The target is the integration host factor-like helix-two turn-helix domain-containing protein from Rothia.

Target sequence: MSRSGVLTYRHRYYFFRRWEPFVPLSPLTEQARADAREKALLARTHRQEIKQALTNRELTVRQVLDMIDTDPALAKMPVGQMLRALPGIGAVRATKIISELEIAPTRRLGGLGVHQRRKMVEYFNRHTRYFDRARRVKKDN

Starting minibinder: QNPDYTEEEKREAKEAMKIAKEYLNKKTAEFQSGKISPEELQPIFMEAVGFAADYDNKKAIDKIISTYQSLV

Predicted structure:
Amino acid sequence: MSRSGVLTYRHRYYFFRRWEPFVPLSPLTEQARADAREKALLARTHRQEIKQALTNRELTVRQVLDMIDTDPALAKMPVGQMLRALPGIGAVRATKIISELEIAPTRRLGGLGVHQRRKMVEYFNRHTRYFDRARRVKKDN
Amino acid sequence: QNPDYTEEEKREAKEAMKIAKEYLNKKTAEFQSGKISPEELQPIFMEAVGFAADYDNKKAIDKIISTYQSLV
């Protein structure tokens, strides 16, 4: 099983290293930690690009949510990070919005259900002052 | 290795980890009182590991894992 000098086999050996004693392997093993960290690092650079586009008003919340199914890095973006990239929304307001929408604070965009996505889009249609490009700044409070 | 972060990034990460810790404490209490099952607890902790990994926080990852292991 664990014999061969082939580089591909060495990579597999890394993923299949046996654990003794008789504790069942869990998704929180040493290998799972390394895989999670690597995926997070790759996704971080792409998230920064998307966050910059949100800050520059080049993307809207709806557009980002519509891209989740075809963009794995976006699916892994924490909801709070997306919100904080929007003009006029800092850490305090982002936390309040997440709480009001009843979203787990550890939730990533890919973990949002259809109803949560709709509520979020509707929230920004009603509450954010930055969306007045298509609407007047003067709005009913 | 963590790259150097701006002061704003450090503050954001610290707040995010505090919020995640409070959330996990709440879910732990629900598990210990029987309101959620081990099968429900595991994905909550796995999500928190991924969340901490997105902030490149090895200490938080280790703490979340060790807390989960102590519960199950």

None of these binders was made or assayed, and all structures and effects on binding are computed predictions.

The first step combined the binder edits A16E and K59A, and predicted affinity increased. The starting design had no reliable placement on the target, but the variant did. Its new E16, in helix 1, lay against target P78 and Q81, hydrogen-bonded to Q81 and formed a salt bridge with R84. A59, in helix 3, made no lasting contact. The glutamate was therefore the likelier contributor, although the edits were not separated. This variant became the baseline.

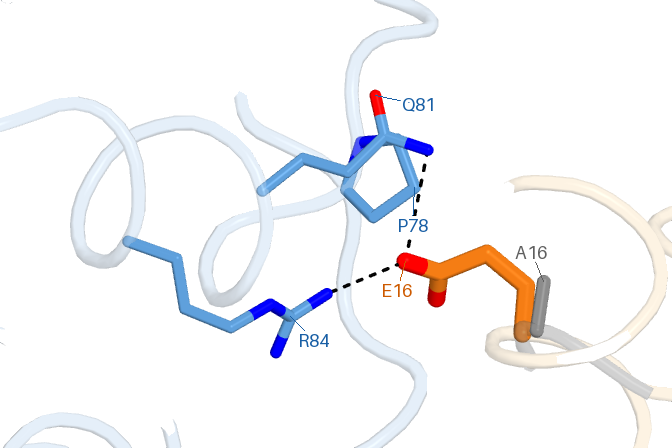
A16E beside target P78, Q81 and R84, with the old binder overlaid on the new pose, the old side chain gray, the new one orange and target residues blue. Throughout, dashed lines are the polar contacts of just the one model drawn; only those that persist from model to model count as bonds in the text.

With Y23L, K58Q and D62A, the binder came out behind in the prediction. Y23 in helix 1 had rested against the target loop at A104, P105 and T106, whereas the two helix 3 residues had no regular partners. The variant could no longer be placed with confidence. Leucine may have covered the loop less well than the aromatic ring, but its effect was not isolated. All three edits were dropped.

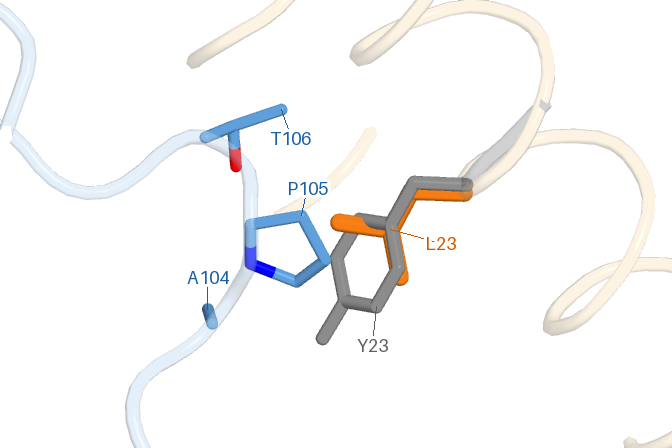
Y23L overlaid on the earlier pose, with target A104, P105 and T106.

F51M, in helix 2, had a positive predicted effect. The phenylalanine had touched target P78, T106 and R108; methionine kept P78 and T106 as the pose shifted, and binder E47 came to rest against target R107. A flexible hydrophobic chain perhaps let the helix settle more comfortably than a rigid ring did. The edit was kept.

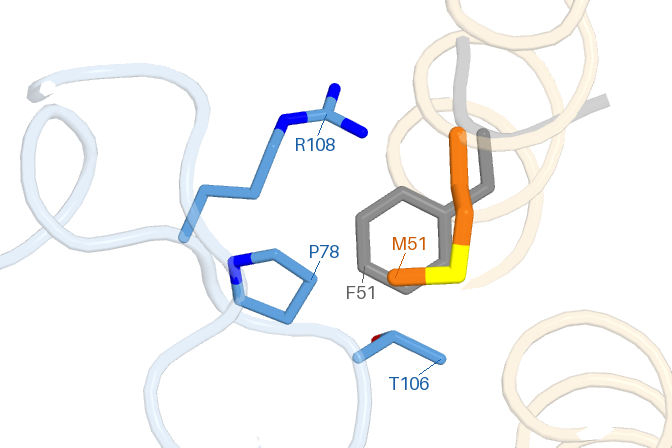
F51M with target P78, T106 and R108.

Next came D62G, which was predicted to bind better and joined the baseline. Neither aspartate nor glycine at this helix 3 position engaged the target consistently. The binder moved on the target, but the contacts did not explain the gain, and glycine is ordinarily unfavorable within a helix.

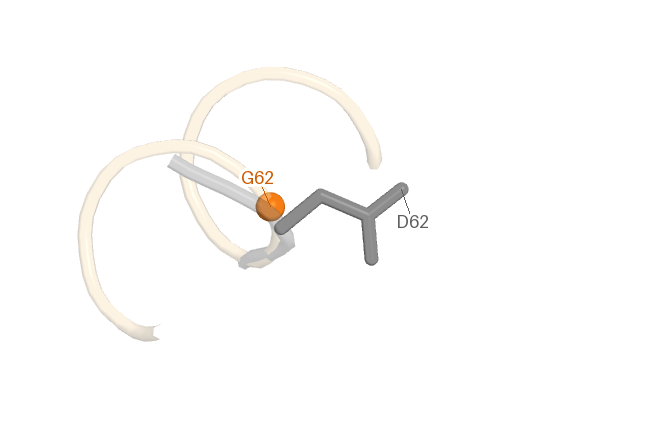
D62G, with the old binder overlaid on the new pose and no target residue near enough to draw.

Y5W, E9F and I19S together decreased predicted affinity. Binder Y5, in the opening loop, and E9, in helix 1, had both leaned on target R44, with E9 also pairing with its charge. In the altered pose, W5 met target Q48 instead, and F9 touched R44 and Q48 but could form no salt bridge. S19 gave up isoleucine's contact with target P105, and a backbone hydrogen bond between binder D4 and R44 disappeared. Any of these losses could have mattered, and the baseline stood.

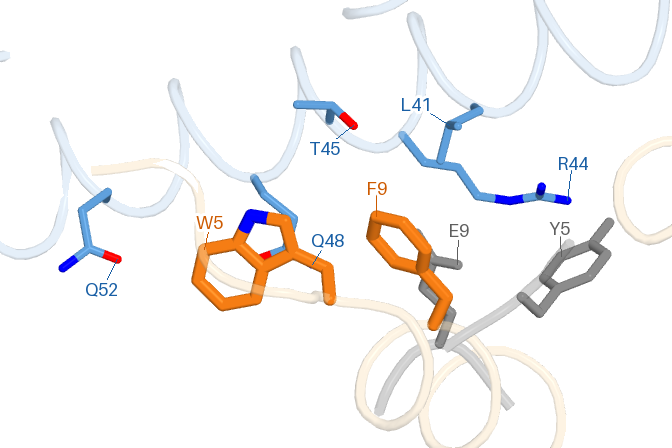
E9F and Y5W with target L41, R44, T45, Q48 and Q52.

The single edit A20Y, in helix 1, came out far behind in the prediction. Alanine had only grazed target T106; tyrosine pressed against it and hydrogen-bonded to its backbone, and binder Y23 also gained contact there. However, binder E47 lost its packing against T106, and the hydrogen bonds from binder D4 to target R44 and from binder E16 to target Q81 were gone. The bulky ring seemed to gain its contacts at the expense of others, so alanine stayed.

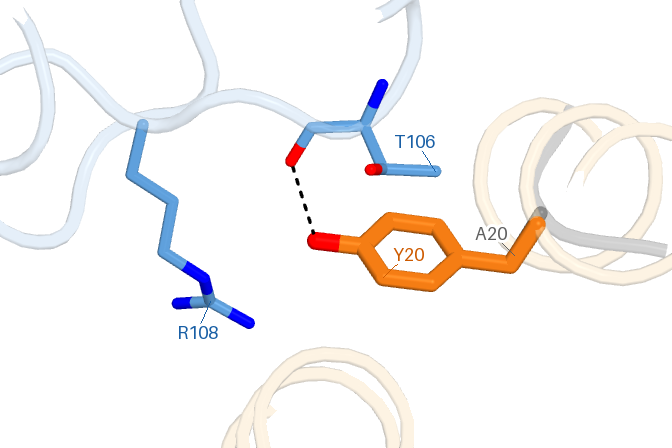
A20Y with target T106 and R108.

Pairing Y5A with Q42S had a strongly negative predicted effect. Alanine only brushed target R44, where the tyrosine ring had packed. Position 42, in helix 2, traded faint contacts with target Y14 and F15 for faint ones with H11 and F15. Binder V72 gained a backbone hydrogen bond to target R12, but binder E16 lost its bond to Q81 and E47 its packing on T106. Removing the ring was a plausible but unproven cause. Neither edit was retained.

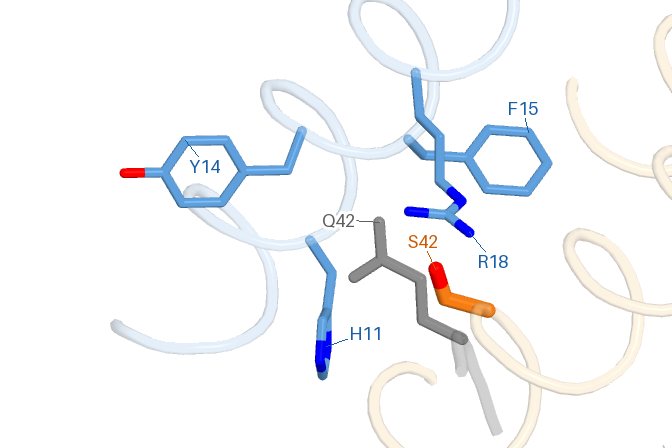
Q42S with target H11, Y14, F15 and R18.

When E47L was tried alone, predicted affinity decreased sharply. This helix 2 glutamate had lain against target T106 and R107, hydrogen-bonding to the threonine and forming a salt bridge with the arginine. Leucine offers similar bulk but neither polar interaction, and the variant had no dependable binding mode. The carboxylate thus appeared important for anchoring the binder, and E47 remained.

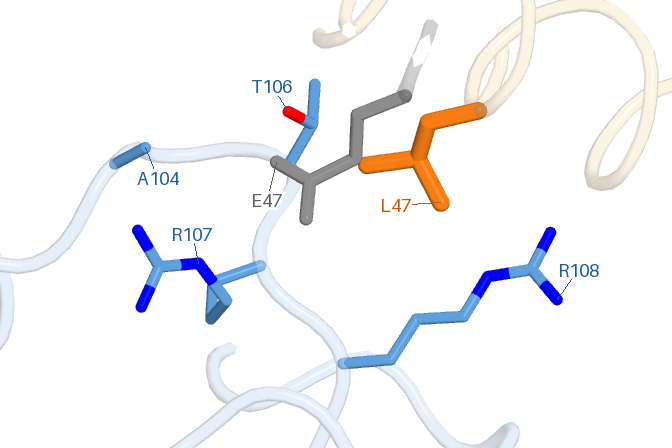
E47L with target A104, T106, R107 and R108.

A step combining E39K, Q42K and D56E came out ahead in the prediction. Binder positions 39, in helix 2, and 56, in a loop, had no persistent target contact before or after. Q42 had skimmed target Y14 and F15, while K42 sat near target R18, a pairing of like charges that would normally repel. The contacts offered no explanation for the gain, but all three edits were carried forward.

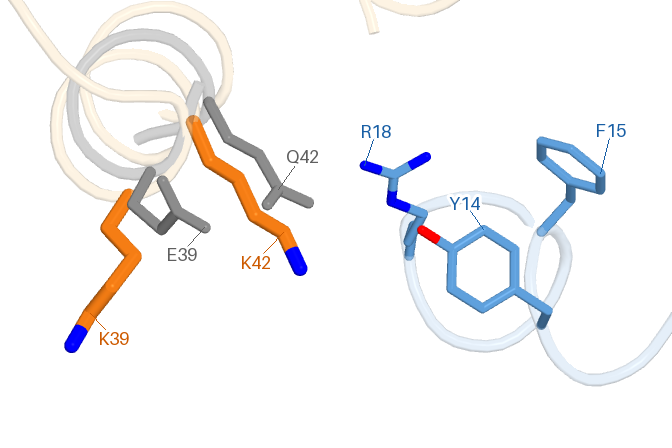
Q42K and E39K with target Y14, F15 and R18.

The Y68F variant was predicted to bind much worse and was set aside. The edit removed only a hydroxyl group from helix 3, and neither ring was in regular contact with the target. An effect on the binder's own structure was conceivable, but the interface did not account for the loss.

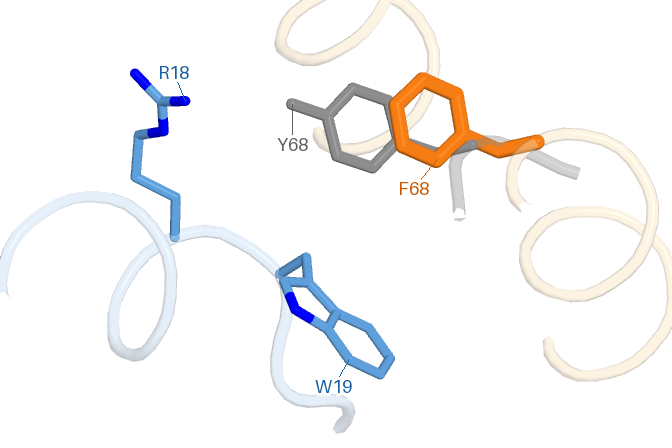
Y68F with target R18 and W19.

P43A, M51F and A59E brought a large decrease in predicted affinity. The restored F51 reached target P78 and R108 as well as T106, yet the pose changed, and packing was lost between binder I19 and target P105 and between binder E47 and target T106. Positions 43 and 59 stayed out of steady contact. The result agreed with the earlier preference for methionine, though the other edits could have contributed. The baseline was unchanged.

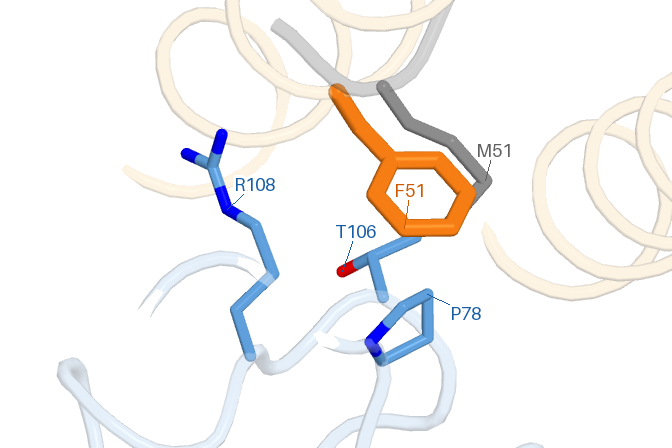
M51F with target P78, T106 and R108.

For E16Q with Q32N, both in helix 1, the predicted effect was negative. Binder E16 had contacted target P78 and Q81 and paired with R84. In a shifted pose, the neutral Q16 kept only P78, while position 32 had no stable partner in either form. Since glutamine nearly matches glutamate in shape, the missing charge was the likeliest reason. Both edits were discarded.

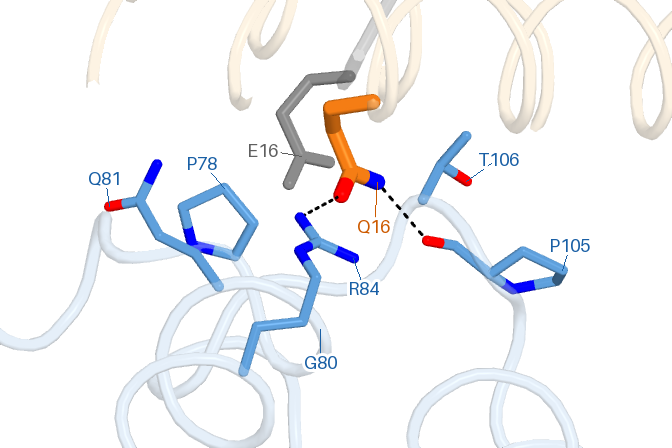
E16Q with target P78, G80, Q81, R84, P105 and T106.

Three helix 2 edits, E47Y, G50R and M51Y, left the binder far behind in the prediction. In the baseline, E47 had held target T106 and R107, G50 had made a backbone hydrogen bond to target R108, and M51 had rested on T106. The variant found no well-defined position and was not kept. It replaced an acid, added bulk and put a positive charge beside an arginine-bearing loop, any of which might have disrupted the fit.

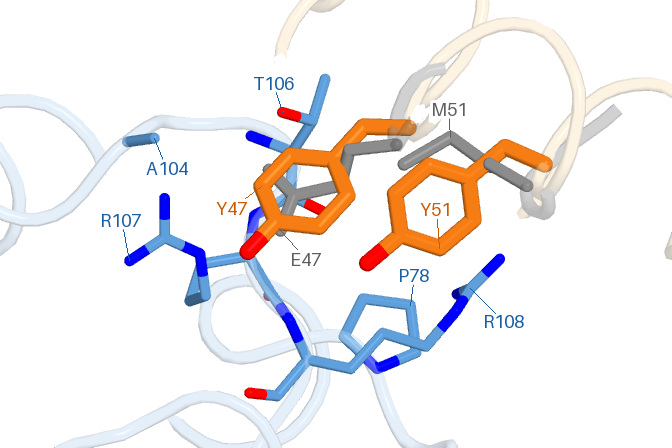
M51Y and E47Y overlaid on the earlier pose, with target P78, A104, T106, R107 and R108.

After E16D and E47M, predicted affinity decreased greatly. The two glutamates had formed salt bridges with target R84 and R107, respectively, and without them the binder's placement became uncertain. Aspartate keeps the charge but has less reach, while methionine has length but no charge. Their shares of the loss could not be separated, and both glutamates stayed.

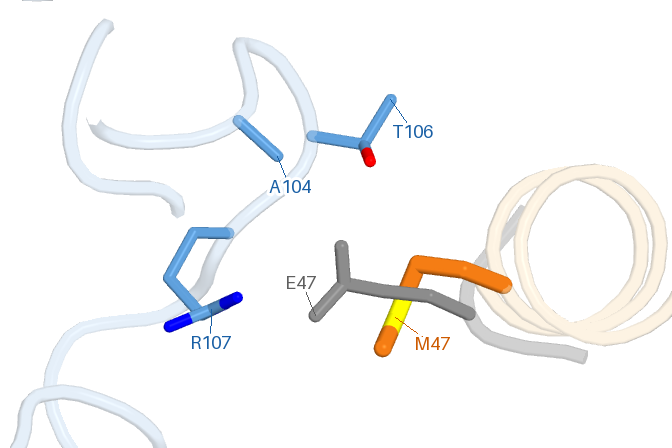
E47M with target A104, T106 and R107.

The combination of E9I, I19Y and E47Y was predicted to bind far worse. It removed the acids paired with target R44 and R107 and put a larger ring where isoleucine had met target P105. No convincing complex emerged, as with the earlier uncharged replacements of E47, although the helix 1 edits may have added to the damage. None was adopted.

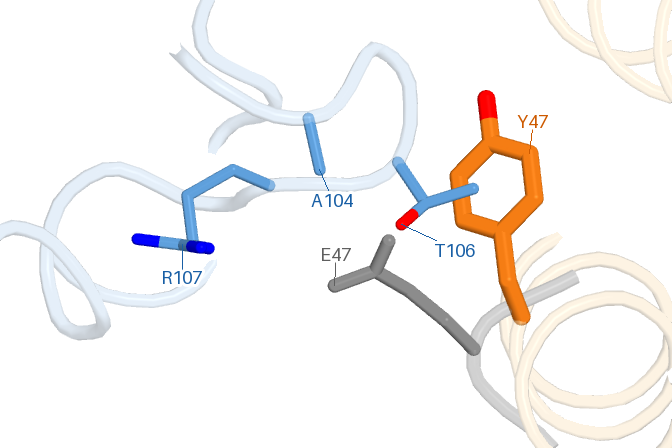
E47Y with target A104, T106 and R107.

F45I, in helix 2, had a large negative predicted effect. Phenylalanine had made only glancing contact with target W19, whereas isoleucine packed against both F15 and W19. The added contact did not explain the decline; possibly the branched side chain suited the binder's own helix or core less well. F45 was retained.

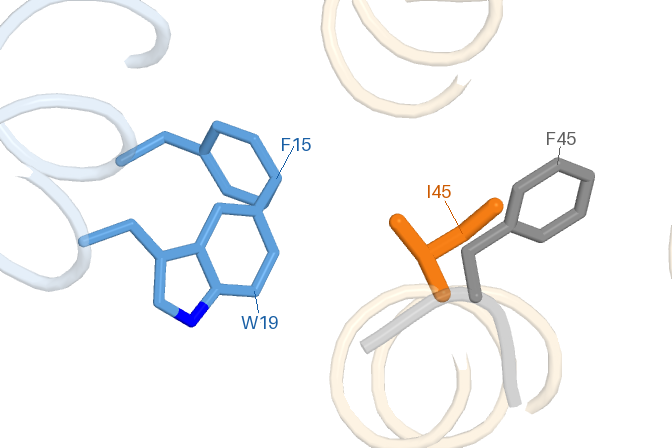
F45I with target F15 and W19.

At the binder's C-terminus, V72L left predicted affinity about the same. Neither residue held on to the target, so a conservative exchange here presumably had little to alter. The baseline kept its valine.

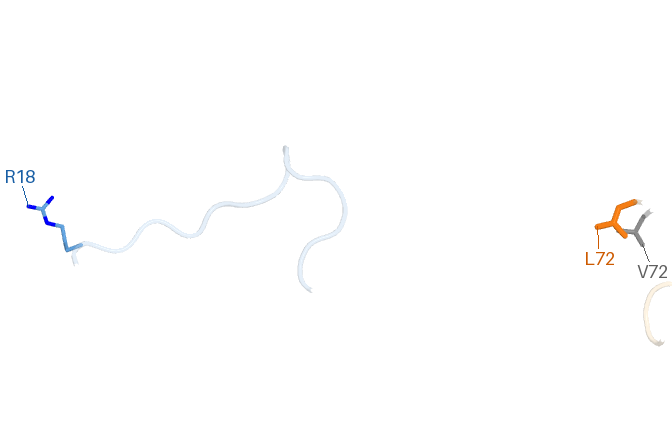
V72L with target R18.

With E15D and E47Q, the design came out well behind in the prediction, a large loss, and both edits were dropped. D15, in helix 1, lost the glutamate's slight contact with target R84. Q47 still lay against target T106 and hydrogen-bonded to its backbone, but no longer packed or paired with R107. Although the edits came together, this suggested that hydrogen bonding could not substitute for negative charge at position 47.

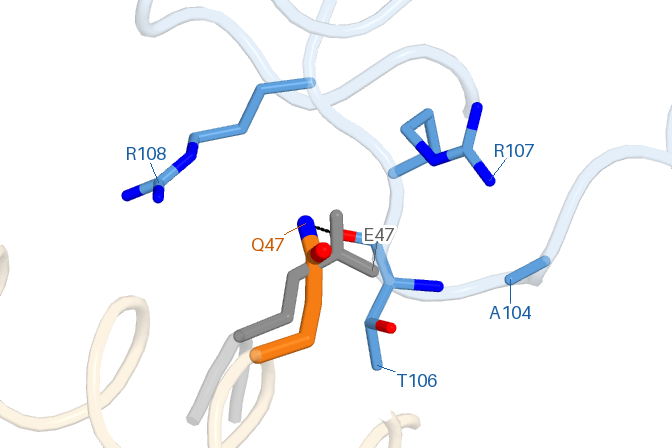
E47Q with target A104, T106, R107 and R108.

D4G, D54T and I61V together increased predicted affinity. Binder D54, in helix 2, had formed salt bridges with target K76 and R108. Threonine instead hydrogen-bonded to the K76 backbone and to R108 and nestled against P78, a setting that plausibly suited its hydroxyl and methyl groups. Position 4 still only grazed target R44, and position 61 remained without a steady partner.

As the pose adjusted, binder E15 gained a salt bridge to target R84, E16 packed against R84, and Y23 against T106. Binder E12 lost its links to target Q48 and K51, and E16 left P78. No single edit could be credited, and all three were kept.

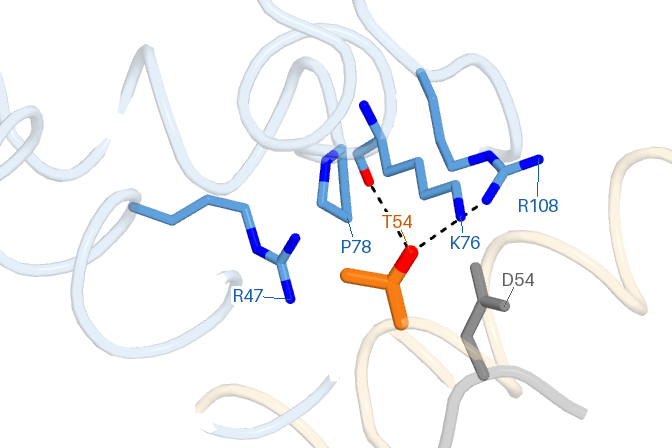
D54T with target R47, K76, P78 and R108.

That variant was the best overall and was predicted to bind far better than the start, with a confidently modelled interface. It carried D4G, A16E, E39K, Q42K, F51M, D54T, D56E, K59A, I61V and D62G.

Final minibinder: QNPGYTEEEKREAKEEMKIAKEYLNKKTAEFQSGKISPKELKPIFMEAVGMAATYENKAAVGKIISTYQSLV

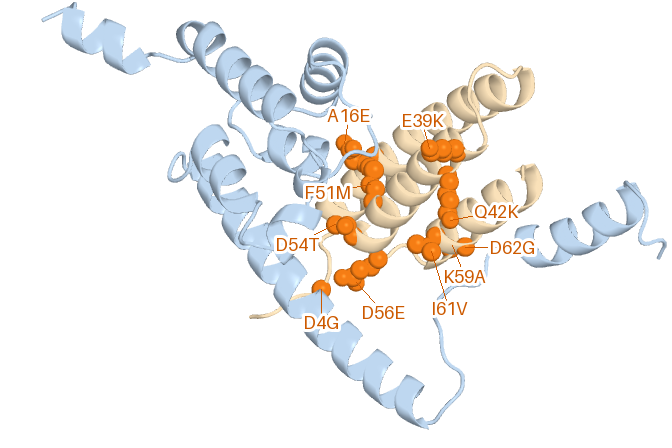
The final complex, with the target pale blue, the binder pale orange and side chains that differ from the start as orange spheres.

The predictions favored a binder that met the target's arginines with glutamates and covered its loop residues with well-fitted side chains. The clearest requirement was binder E47, facing target T106 and R107: every variant that replaced it fell far behind. Glutamate was also favored at position 16, opposite target R84 and supported by E15, though that evidence came from combined edits.

Around these charges, the modelled interface used aromatic binder Y5 against target R44, E9 in a hydrogen bond to Q48, aliphatic I19 on P105, and aromatic Y23 across A104 to T106. In binder helix 2, small A48 and G50 met target T106 and R108, flexible M51 spanned P78 and T106, and T54 and Y55 lay against P78, with the threonine adding hydrogen bonds.

The predictions argued against neutralizing the key glutamates, placing large rings at binder positions 20 or 51, and treating extra contact as a benefit in itself. They also favored keeping binder F45, G62 and Y68, whose effects the target contacts did not explain.